# Designing a minibinder against 16S rRNA (guanine(966)-N(2))-methyltransferase RsmD

Target, RsmD from Alphaproteobacteria: MLIKIIAGKHKNKSIYTPKNLNTRPTSARLKETIFNMLKHSNNIKLNIENINVLDLFAGSGAFGLECISRGCNSCVFIDNNTEAINTINKNIRKLKEEENCKVVKNNAVQPLKSISNINLCFIDPPYKINNLIKVIDNWVSSGCIDEEAIYILEKNSTNNIQLAKRFELLDSRKQGITEIIFFKKL

Starting binder: VDDSGFDAEYDFRRLYAYIAQGDLRGAARYYRRVNRQFRGSDREDVQLNLFQMKVQVRQAQRLARAAQ

Predicted complex (target, then binder):
């Protein structure tokens, strides 16, 4: 299954999605909403061109590769699924972005000490994850992520997740059954 | 390649010292020296550390240009 990059240097280029995940691609409309909110929300206003991105639960790498296409400095992709890792690597090679991307097969609950100075962290966990709060807490306390970093959580709107008191909600948007939450560490 | 001497914490401290002083040419030279020594390693932690050093230098360079 192929999806398209929306904007930037790779606009309209196709990327693969992992076959075994039976995933519906994040709609182009939802991705445009996310990037518009990053650019224009009064509480956010993030310039994508100078930042390091972490794509947790990366899947096809669609979000991180969109960031790369829009000119971000780097993206690290983490997923523990072999099919996802192979797909992300294939996409990076297709786009010729090996110099700006690093793919790591790892469990997202375990921060990697050599990752540092992340400015944007995208979190699109599996539908029924039980340890999402621990994943977020571990990365926030790891030293890997900049104190002013923006976190983006994509979740099902019926999934009741409560952010800890140490986080500040910056903005959110519901679109159908999907909710996008932007937050940072206080 | 002999990667037994790789020390990510030491290398990042040195790299950040160059960046904090505004010596971005020095930072780039330091990264290239470490990369030349260790780029042949088959250890994933070494390769991730080398990638991170590279992108930290590049981010510092981009930020310096944007401040012009």
């Amino acid at each position: 299954m192929l999806i398209k990059i929306i904007a930037g240097k790779h606009k309209n280029k196709s990327i693969y999605t992992p076959k075994n995940l039976n995933t519906r691609p994040t709609s182009a409309r939802l991705k445009e909403t996310i990037f518009n909110m990053l650019k224009h929300s009064n509480n956010i206003k993030l310039n994508i061109e100078n930042i390091n991105v972490l794509d947790l639960f990366a899947g096809s790498g669609a979000f991180g590769l969109e960031c790369i296409s829009r000119g971000c400095n780097s993206c690290v992709f983490i997923d523990n699924n072999t099919e996802a890792i192979n797909t992300i690597n294939k996409n990076i090679r297709k786009l010729k972005e090996e110099e700006n991307c690093k793919v790591v097969k790892n469990n997202a609950v375990q921060p990697l000490k050599s990752i540092s100075n992340i400015n944007l962290c995208f979190i699109d966990p599996p539908y029924k994850i039980n340890n999402l709060i621990k994943v977020i807490d571990n990365w926030v306390s790891s030293g890997c992520i900049d104190e002013e970093a923006i976190y983006i959580l994509e979740k099902n709107s019926t999934n009741n997740i409560q952010l800890a008191k140490r986080f500040e909600l910056l903005d959110s948007r519901k679109q159908g059954i999907t909710e996008i939450i932007f937050f940072k560490k206080l | 390649v002999d990667d037994s001497g790789f020390d990510a914490e030491y290398d990042f401290r040195r790299l950040y010292a160059y960046i904090a002083q505004g010596d971005l040419r020095g930072a780039a030279r330091y990264y290239r020296r470490v990369n030349r020594q260790f780029r042949g390693s088959d250890r994933e932690d070494v390769q991730l550390n080398l990638f991170q050093m590279k992108v930290q230098v590049r981010q510092a360079q981009r930020l310096a240009r944007a401040a012009q």

All structures and binding effects described here, however believable, are computed predictions rather than measurements.

## Mutant 1: R58E

**Problem.** R58, on the binder's third helix, hydrogen-bonds to target loop residues N73 and N100, including the N73 backbone. What does glutamate do here?

**Solution.** The predicted loss is large, so the starting binder remains the parent sequence. E58 hardly reaches either asparagine. Glutamate is shorter, cannot donate a hydrogen bond to a backbone carbonyl, and may be repelled by the target's nearby E99.

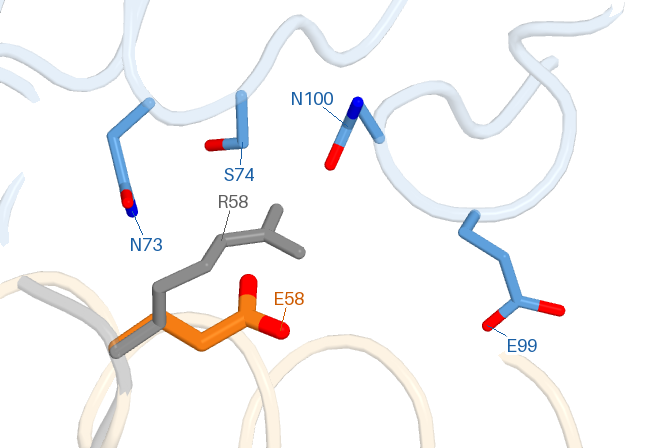
R58E near target N73, E99 and N100, with the old side chain gray, the new one orange and target residues blue. Throughout, dashed lines are the polar contacts of just the one model drawn; the text counts only contacts that most of the models share.

## Mutant 2: Q59L + R62Y

**Problem.** Binder Q59 hydrogen-bonds to target N52, N117, N119 and the N50 backbone. Binder R62 bonds to the target backbone at E49 and G71 and lies against N73. How do leucine and tyrosine compare?

**Solution.** The pair scores far below the parent sequence, with no reliable binding pose. Leucine cannot reproduce glutamine's hydrogen bonds, a likely cause, although neither replacement is tested alone.

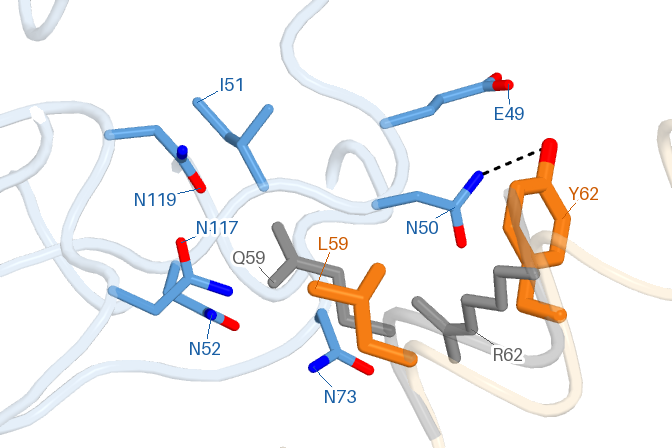
Q59L + R62Y near target E49, N50, N52, N73, N117 and N119.

## Mutant 3: R62K

**Problem.** Lysine keeps the charge of binder R62 but changes the group that bonds to target E49 and G71. Does that matter?

**Solution.** The predicted effect is neutral, and R62 stays. K62 rests against target N50 and hydrogen-bonds to N73, while binder L63 loses touch with N50. The arginine's backbone bonds appear dispensable.

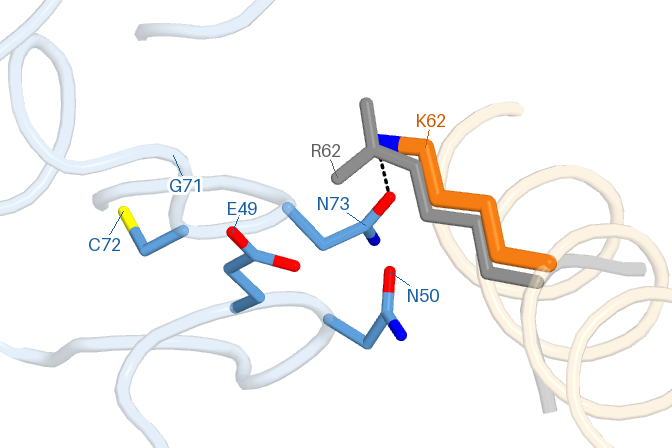
R62K near target E49, N50, G71 and N73.

## Mutant 4: F51N + Q52S

**Problem.** On the third helix, binder F51 packs against target S74, N100, C101 and K102. Binder Q52 touches target I115 and bonds to the S116 backbone. What follows when both become smaller polar residues?

**Solution.** This mutant is expected to reduce affinity sharply and has no dependable pose. Lost packing is a plausible reason, but the pair alone cannot show which replacement is responsible.

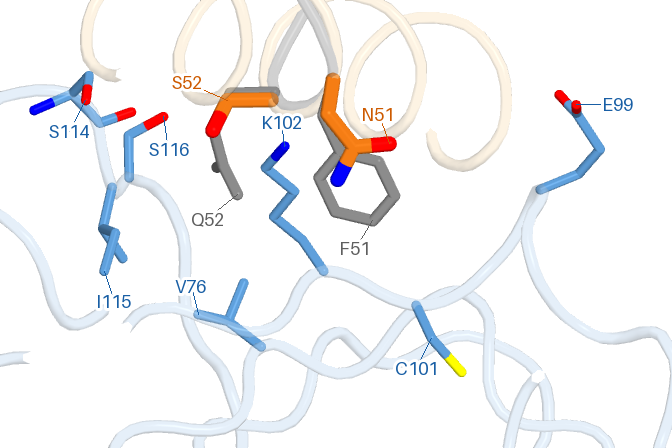
F51N + Q52S, laid onto the parent sequence's pose, near target C101, K102, I115 and S116.

## Mutant 5: K54Y

**Problem.** Binder K54 forms a salt bridge with target E99 and bonds to its backbone. How does an uncharged tyrosine fare?

**Solution.** It scores about level with the parent sequence, which is retained. Y54 both packs against E99 and hydrogen-bonds to it, which may compensate for the salt bridge.

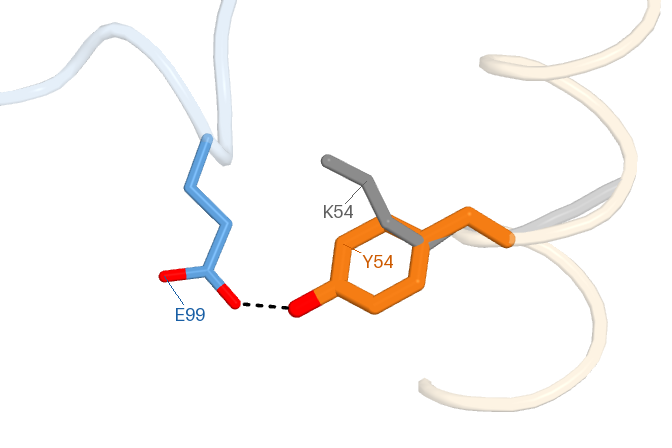
K54Y beside target E99.

## Mutant 6: N49H

**Problem.** Binder N49, on the third helix, hydrogen-bonds to S114 in a target loop. What is the effect of histidine?

**Solution.** The result is a predicted gain, and N49H enters the parent sequence. H49 itself only grazes S114. However, F12 on the binder's first helix now packs against target S114 and S116, and the backbone of binder D45 bonds to S114. Binder Q56 and R62 lose bonds to target N117 and G71, respectively. The benefit may be indirect, with the loop settling more closely against the binder.

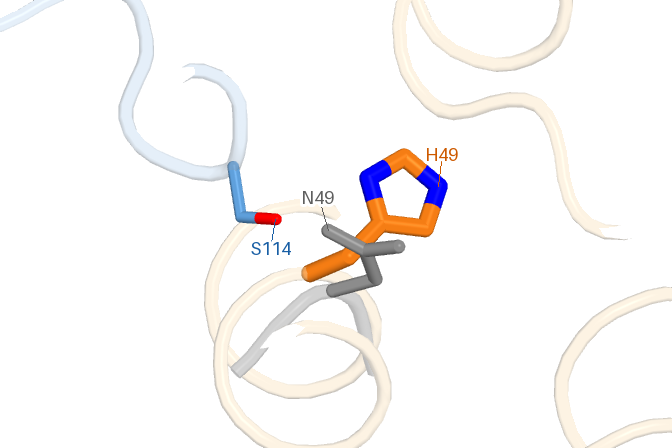
N49H beside target S114.

## Mutant 7: A8T + Q52M

**Problem.** A8, on the binder's first helix, hardly contacts target S114. Binder Q52 lies against target I115 and bonds to the S116 backbone. How do threonine and methionine perform together?

**Solution.** They are expected to enhance affinity, and both join N49H in the parent sequence. T8 only brushes target K113 and S114, whereas M52 packs against I115 and S116. Binder F12 also gains contact with I115, and binder H49 with S114. Nonpolar packing around the isoleucine plausibly helps, though the contributions of the two replacements are not separated.

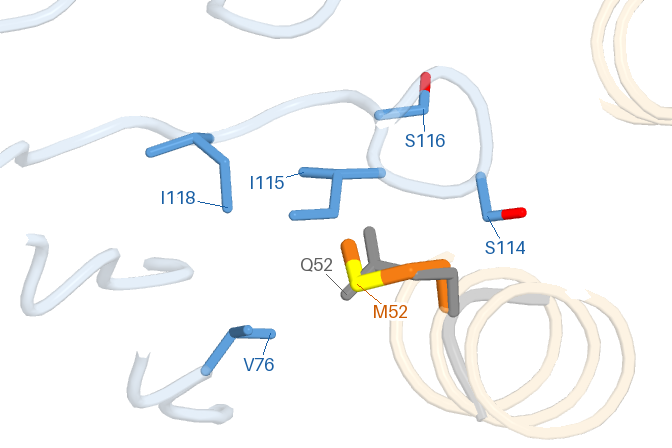
Q52M near target V76, I115, S116 and I118.

## Mutant 8: M52V

**Problem.** Binder M52 rests on target I115 and S116. What changes with the shorter, branched valine?

**Solution.** No appreciable change is predicted, so methionine stays. V52 keeps the same partners, suggesting that a modest nonpolar side chain is enough here.

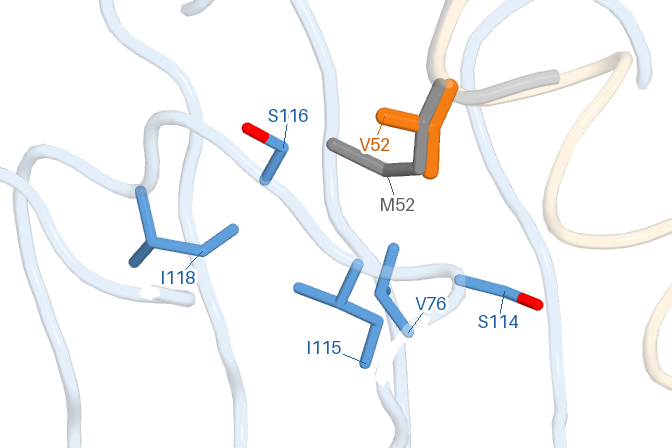
M52V near target V76, I115, S116 and I118.

## Mutant 9: F51V

**Problem.** Binder F51 now covers target S74, V76, N100, C101 and K102, mostly strand residues. How does valine fare on this surface?

**Solution.** It scores far below the parent sequence, and no convincing pose emerges. Valine is nonpolar but probably too small to cover the patch spanned by the ring.

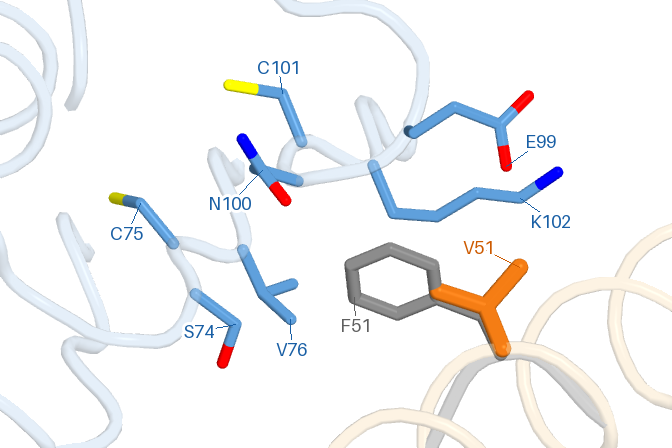
F51V, laid onto the parent sequence's pose, near target S74, V76, N100, C101 and K102.

## Mutant 10: R58K

**Problem.** Binder R58 hydrogen-bonds to target N73 and N100. What happens with lysine?

**Solution.** Predicted affinity is essentially unchanged, and R58 is kept. K58 still bonds to N100 and the N73 backbone. Taken with R58E, this suggests that the site prefers a long, positively charged hydrogen-bond donor.

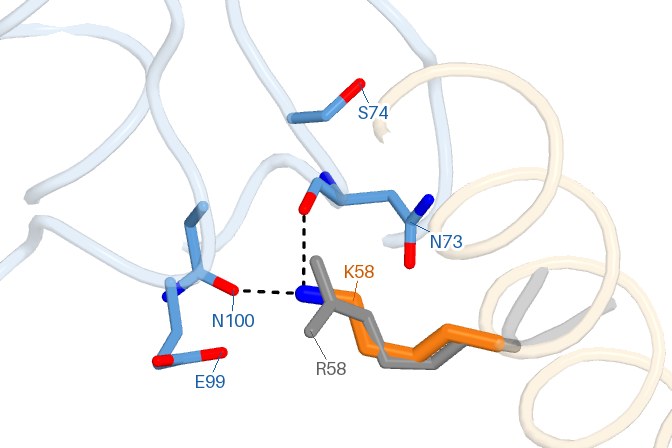
R58K near target N73, E99 and N100.

## Mutant 11: V55P + L63I

**Problem.** Binder V55 packs against target S74, and its backbone bonds to N73. Binder L63, farther along the third helix, touches target N50. What do proline and isoleucine do?

**Solution.** The predicted effect is strongly negative, with no trustworthy pose. Proline lacks a backbone NH and tends to distort helices, making it the likelier cause, though L63I may contribute.

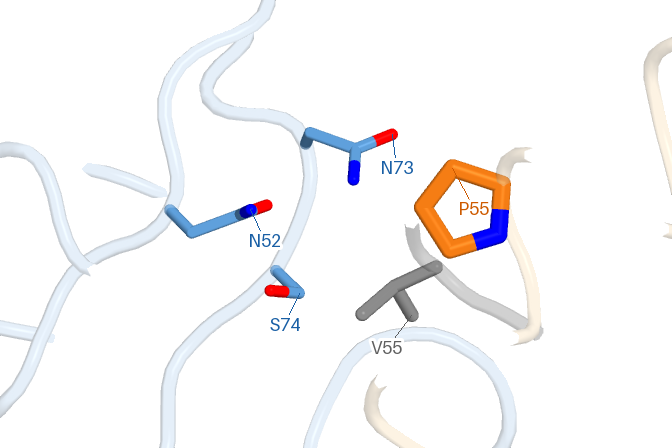
V55P near target N52, N73 and S74.

## Mutant 12: D45E

**Problem.** Binder D45, early in the third helix, bonds to target S114 through its backbone. Does a longer acidic side chain make a difference?

**Solution.** A large loss is predicted. E45 makes only faint contact with S114, and binder F12 and Q56 no longer pack against target I115 and N117, respectively. Aspartate may help position this region, but the contacts do not explain why so small a change costs so much.

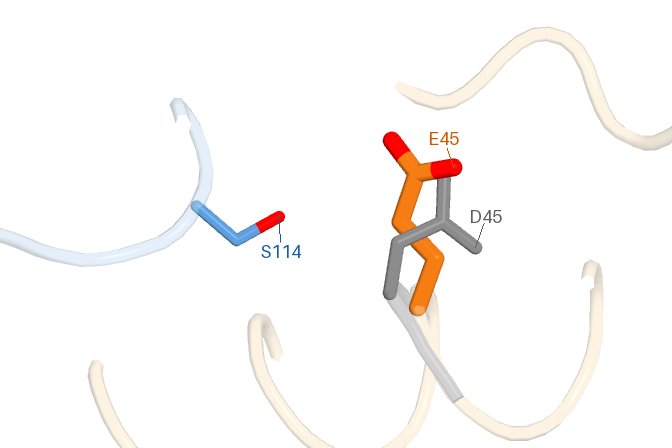
D45E beside target S114.

## Mutant 13: R62I + L63K

**Problem.** Binder R62 and L63 both lie against target N50, and R62 also hydrogen-bonds to N73. What if their charged and nonpolar characters are exchanged?

**Solution.** The mutant scores about the same as the parent sequence and is not carried forward. I62 packs against N50, K63 scarcely touches it, and the backbone of binder Q59 gains a bond to it. This end of the helix seems tolerant, which points toward Q59L as the trouble in mutant 2 without clearing R62Y.

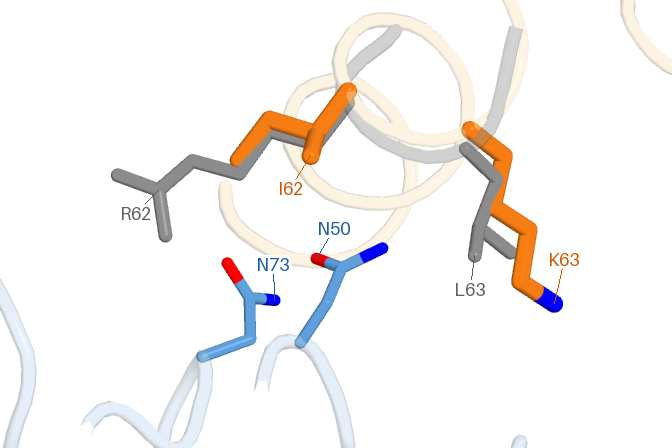
R62I + L63K near target N50 and N73.

## Mutant 14: F51M

**Problem.** Methionine is large, flexible and nonpolar. How does it compare with binder F51 against target S74, V76 and N100 to K102?

**Solution.** It is expected to reduce affinity greatly, and the binder cannot be placed with confidence. Since valine also fares poorly, the ring's flat, rigid shape probably matters beyond its hydrophobicity.

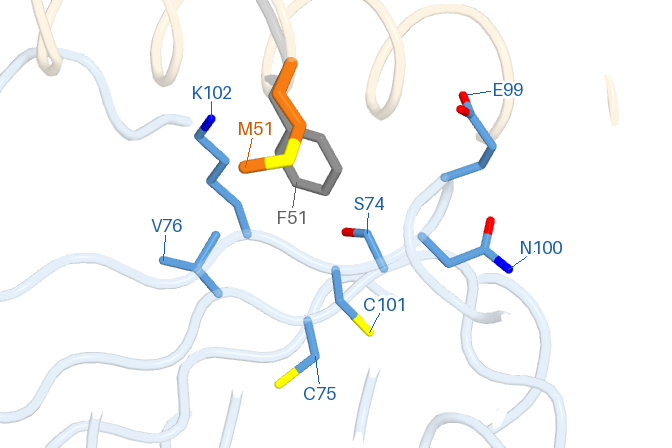
F51M, laid onto the parent sequence's pose, near target S74, V76, N100, C101 and K102.

## Mutant 15: F51N

**Problem.** Asparagine again replaces binder F51 over the target's strands, this time with M52 left in place. What is the outcome?

**Solution.** The predicted loss is again large, and the pose is uncertain. A small polar amide probably cannot supply the ring's packing. F51N could therefore account for mutant 4, leaving the effect of Q52S unknown.

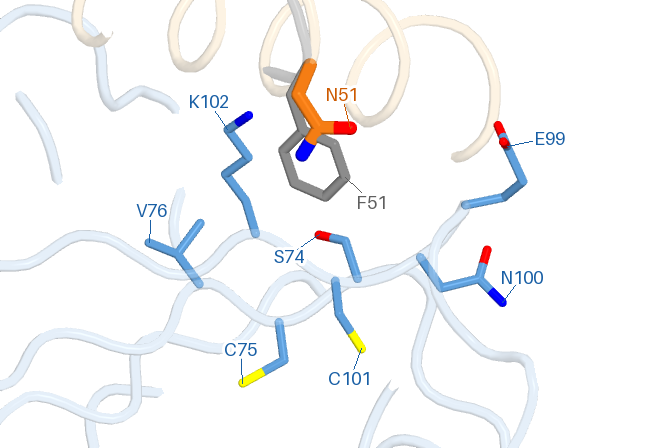
F51N, laid onto the parent sequence's pose, near target S74, V76, N100, C101 and K102.

## Mutant 16: L48W + K54H

**Problem.** Binder L48 nestles among target V76, K102, V104, L112, S114 and I115, while binder K54 pairs with target E99. How do tryptophan and histidine fare?

**Solution.** Together they score far below the parent sequence. W48 reaches target I78, W139 and C144 but leaves K102, S114 and I115, and H54 hardly meets E99. Binder F12, D45 and H49 all lose their contacts with S114. The bulky tryptophan may displace that loop, although weaker contact with E99 could also contribute.

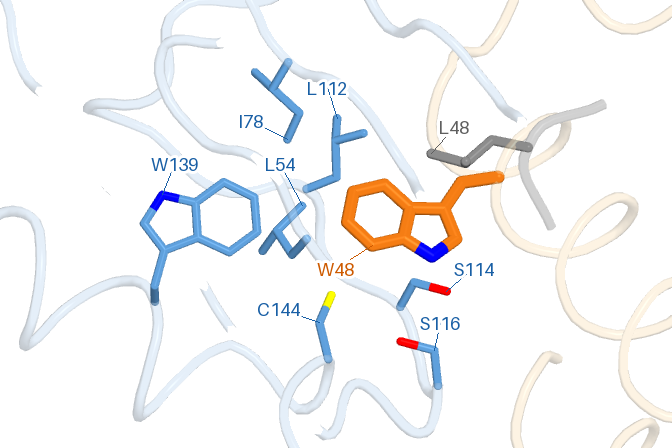
L48W near target I78, L112, S114, W139 and C144.

## Mutant 17: M52Y

**Problem.** Binder M52 packs against target I115 and S116. What does an aromatic side chain do there?

**Solution.** Its predicted effect is strongly negative. Y52 keeps both partners and adds target V76 and I118, but binder L48 and F51 lose contact with V76. As methionine and valine both fit, the larger ring probably crowds its neighbors away from the target.

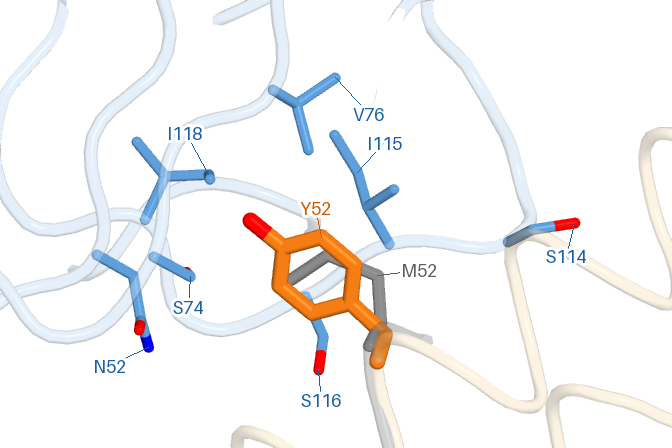
M52Y near target V76, I115, S116 and I118.

## Mutant 18: T8Q + D45T

**Problem.** Binder T8 lightly touches target K113 and S114, and the binder D45 backbone bonds to S114. What follows from glutamine and threonine at these positions?

**Solution.** The pair brings a large predicted loss and is not adopted. Q8 has no persistent target contact, T45 only skims S114, and binder F12 loses its packing against target S114, I115 and S116. The resemblance to D45E suggests that losing aspartate matters, though T8Q may share responsibility.

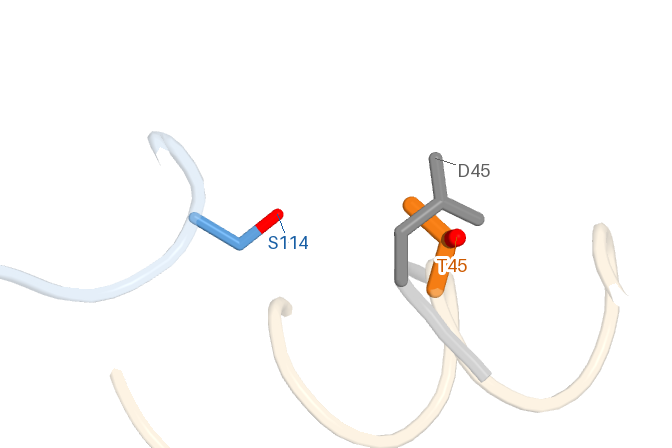
D45T beside target S114.

## What the target wants from a binder

The best design overall is mutant 7, which carries A8T + N49H + Q52M and scores above the starting binder.

Final binder: VDDSGFDTEYDFRRLYAYIAQGDLRGAARYYRRVNRQFRGSDREDVQLHLFMMKVQVRQAQRLARAAQ

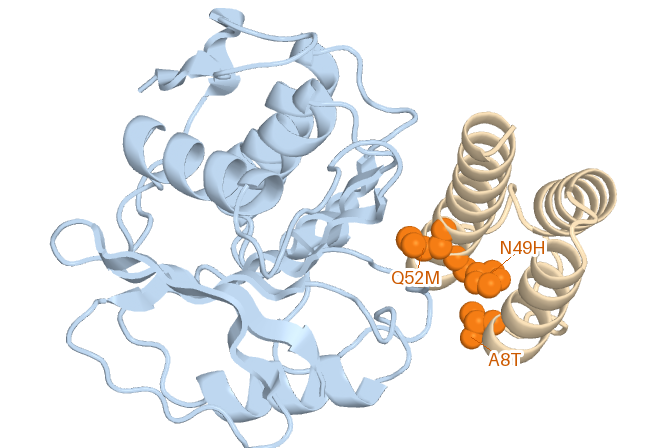
The final complex, with the target pale blue, the binder pale orange and the side chains that differ from the start as orange spheres.

The predictions favor a helix that lays a nonpolar face against the target's strands. Binder position 51 prefers phenylalanine over every alternative tried. Position 48 is best left as leucine beside target V76, V104 and L112, and position 52 suits methionine or valine against target I115.

At the target's S114 to S116 loop, the predictions favor binder H49 and D45, with F12 packing in from the first helix. Along the asparagine-rich edge, they favor arginine or lysine at binder position 58 and, on less direct evidence, glutamine at 59. Binder position 54 accepts lysine or tyrosine against target E99, while 62 and 63 allow some variation.

The replacements to avoid are those that remove the ring at 51, put glutamate at 58 or 45, or place tyrosine at 52. Tryptophan at 48, proline at 55, leucine at 59 and threonine at 45 also look unfavorable, though each appears only in a pair.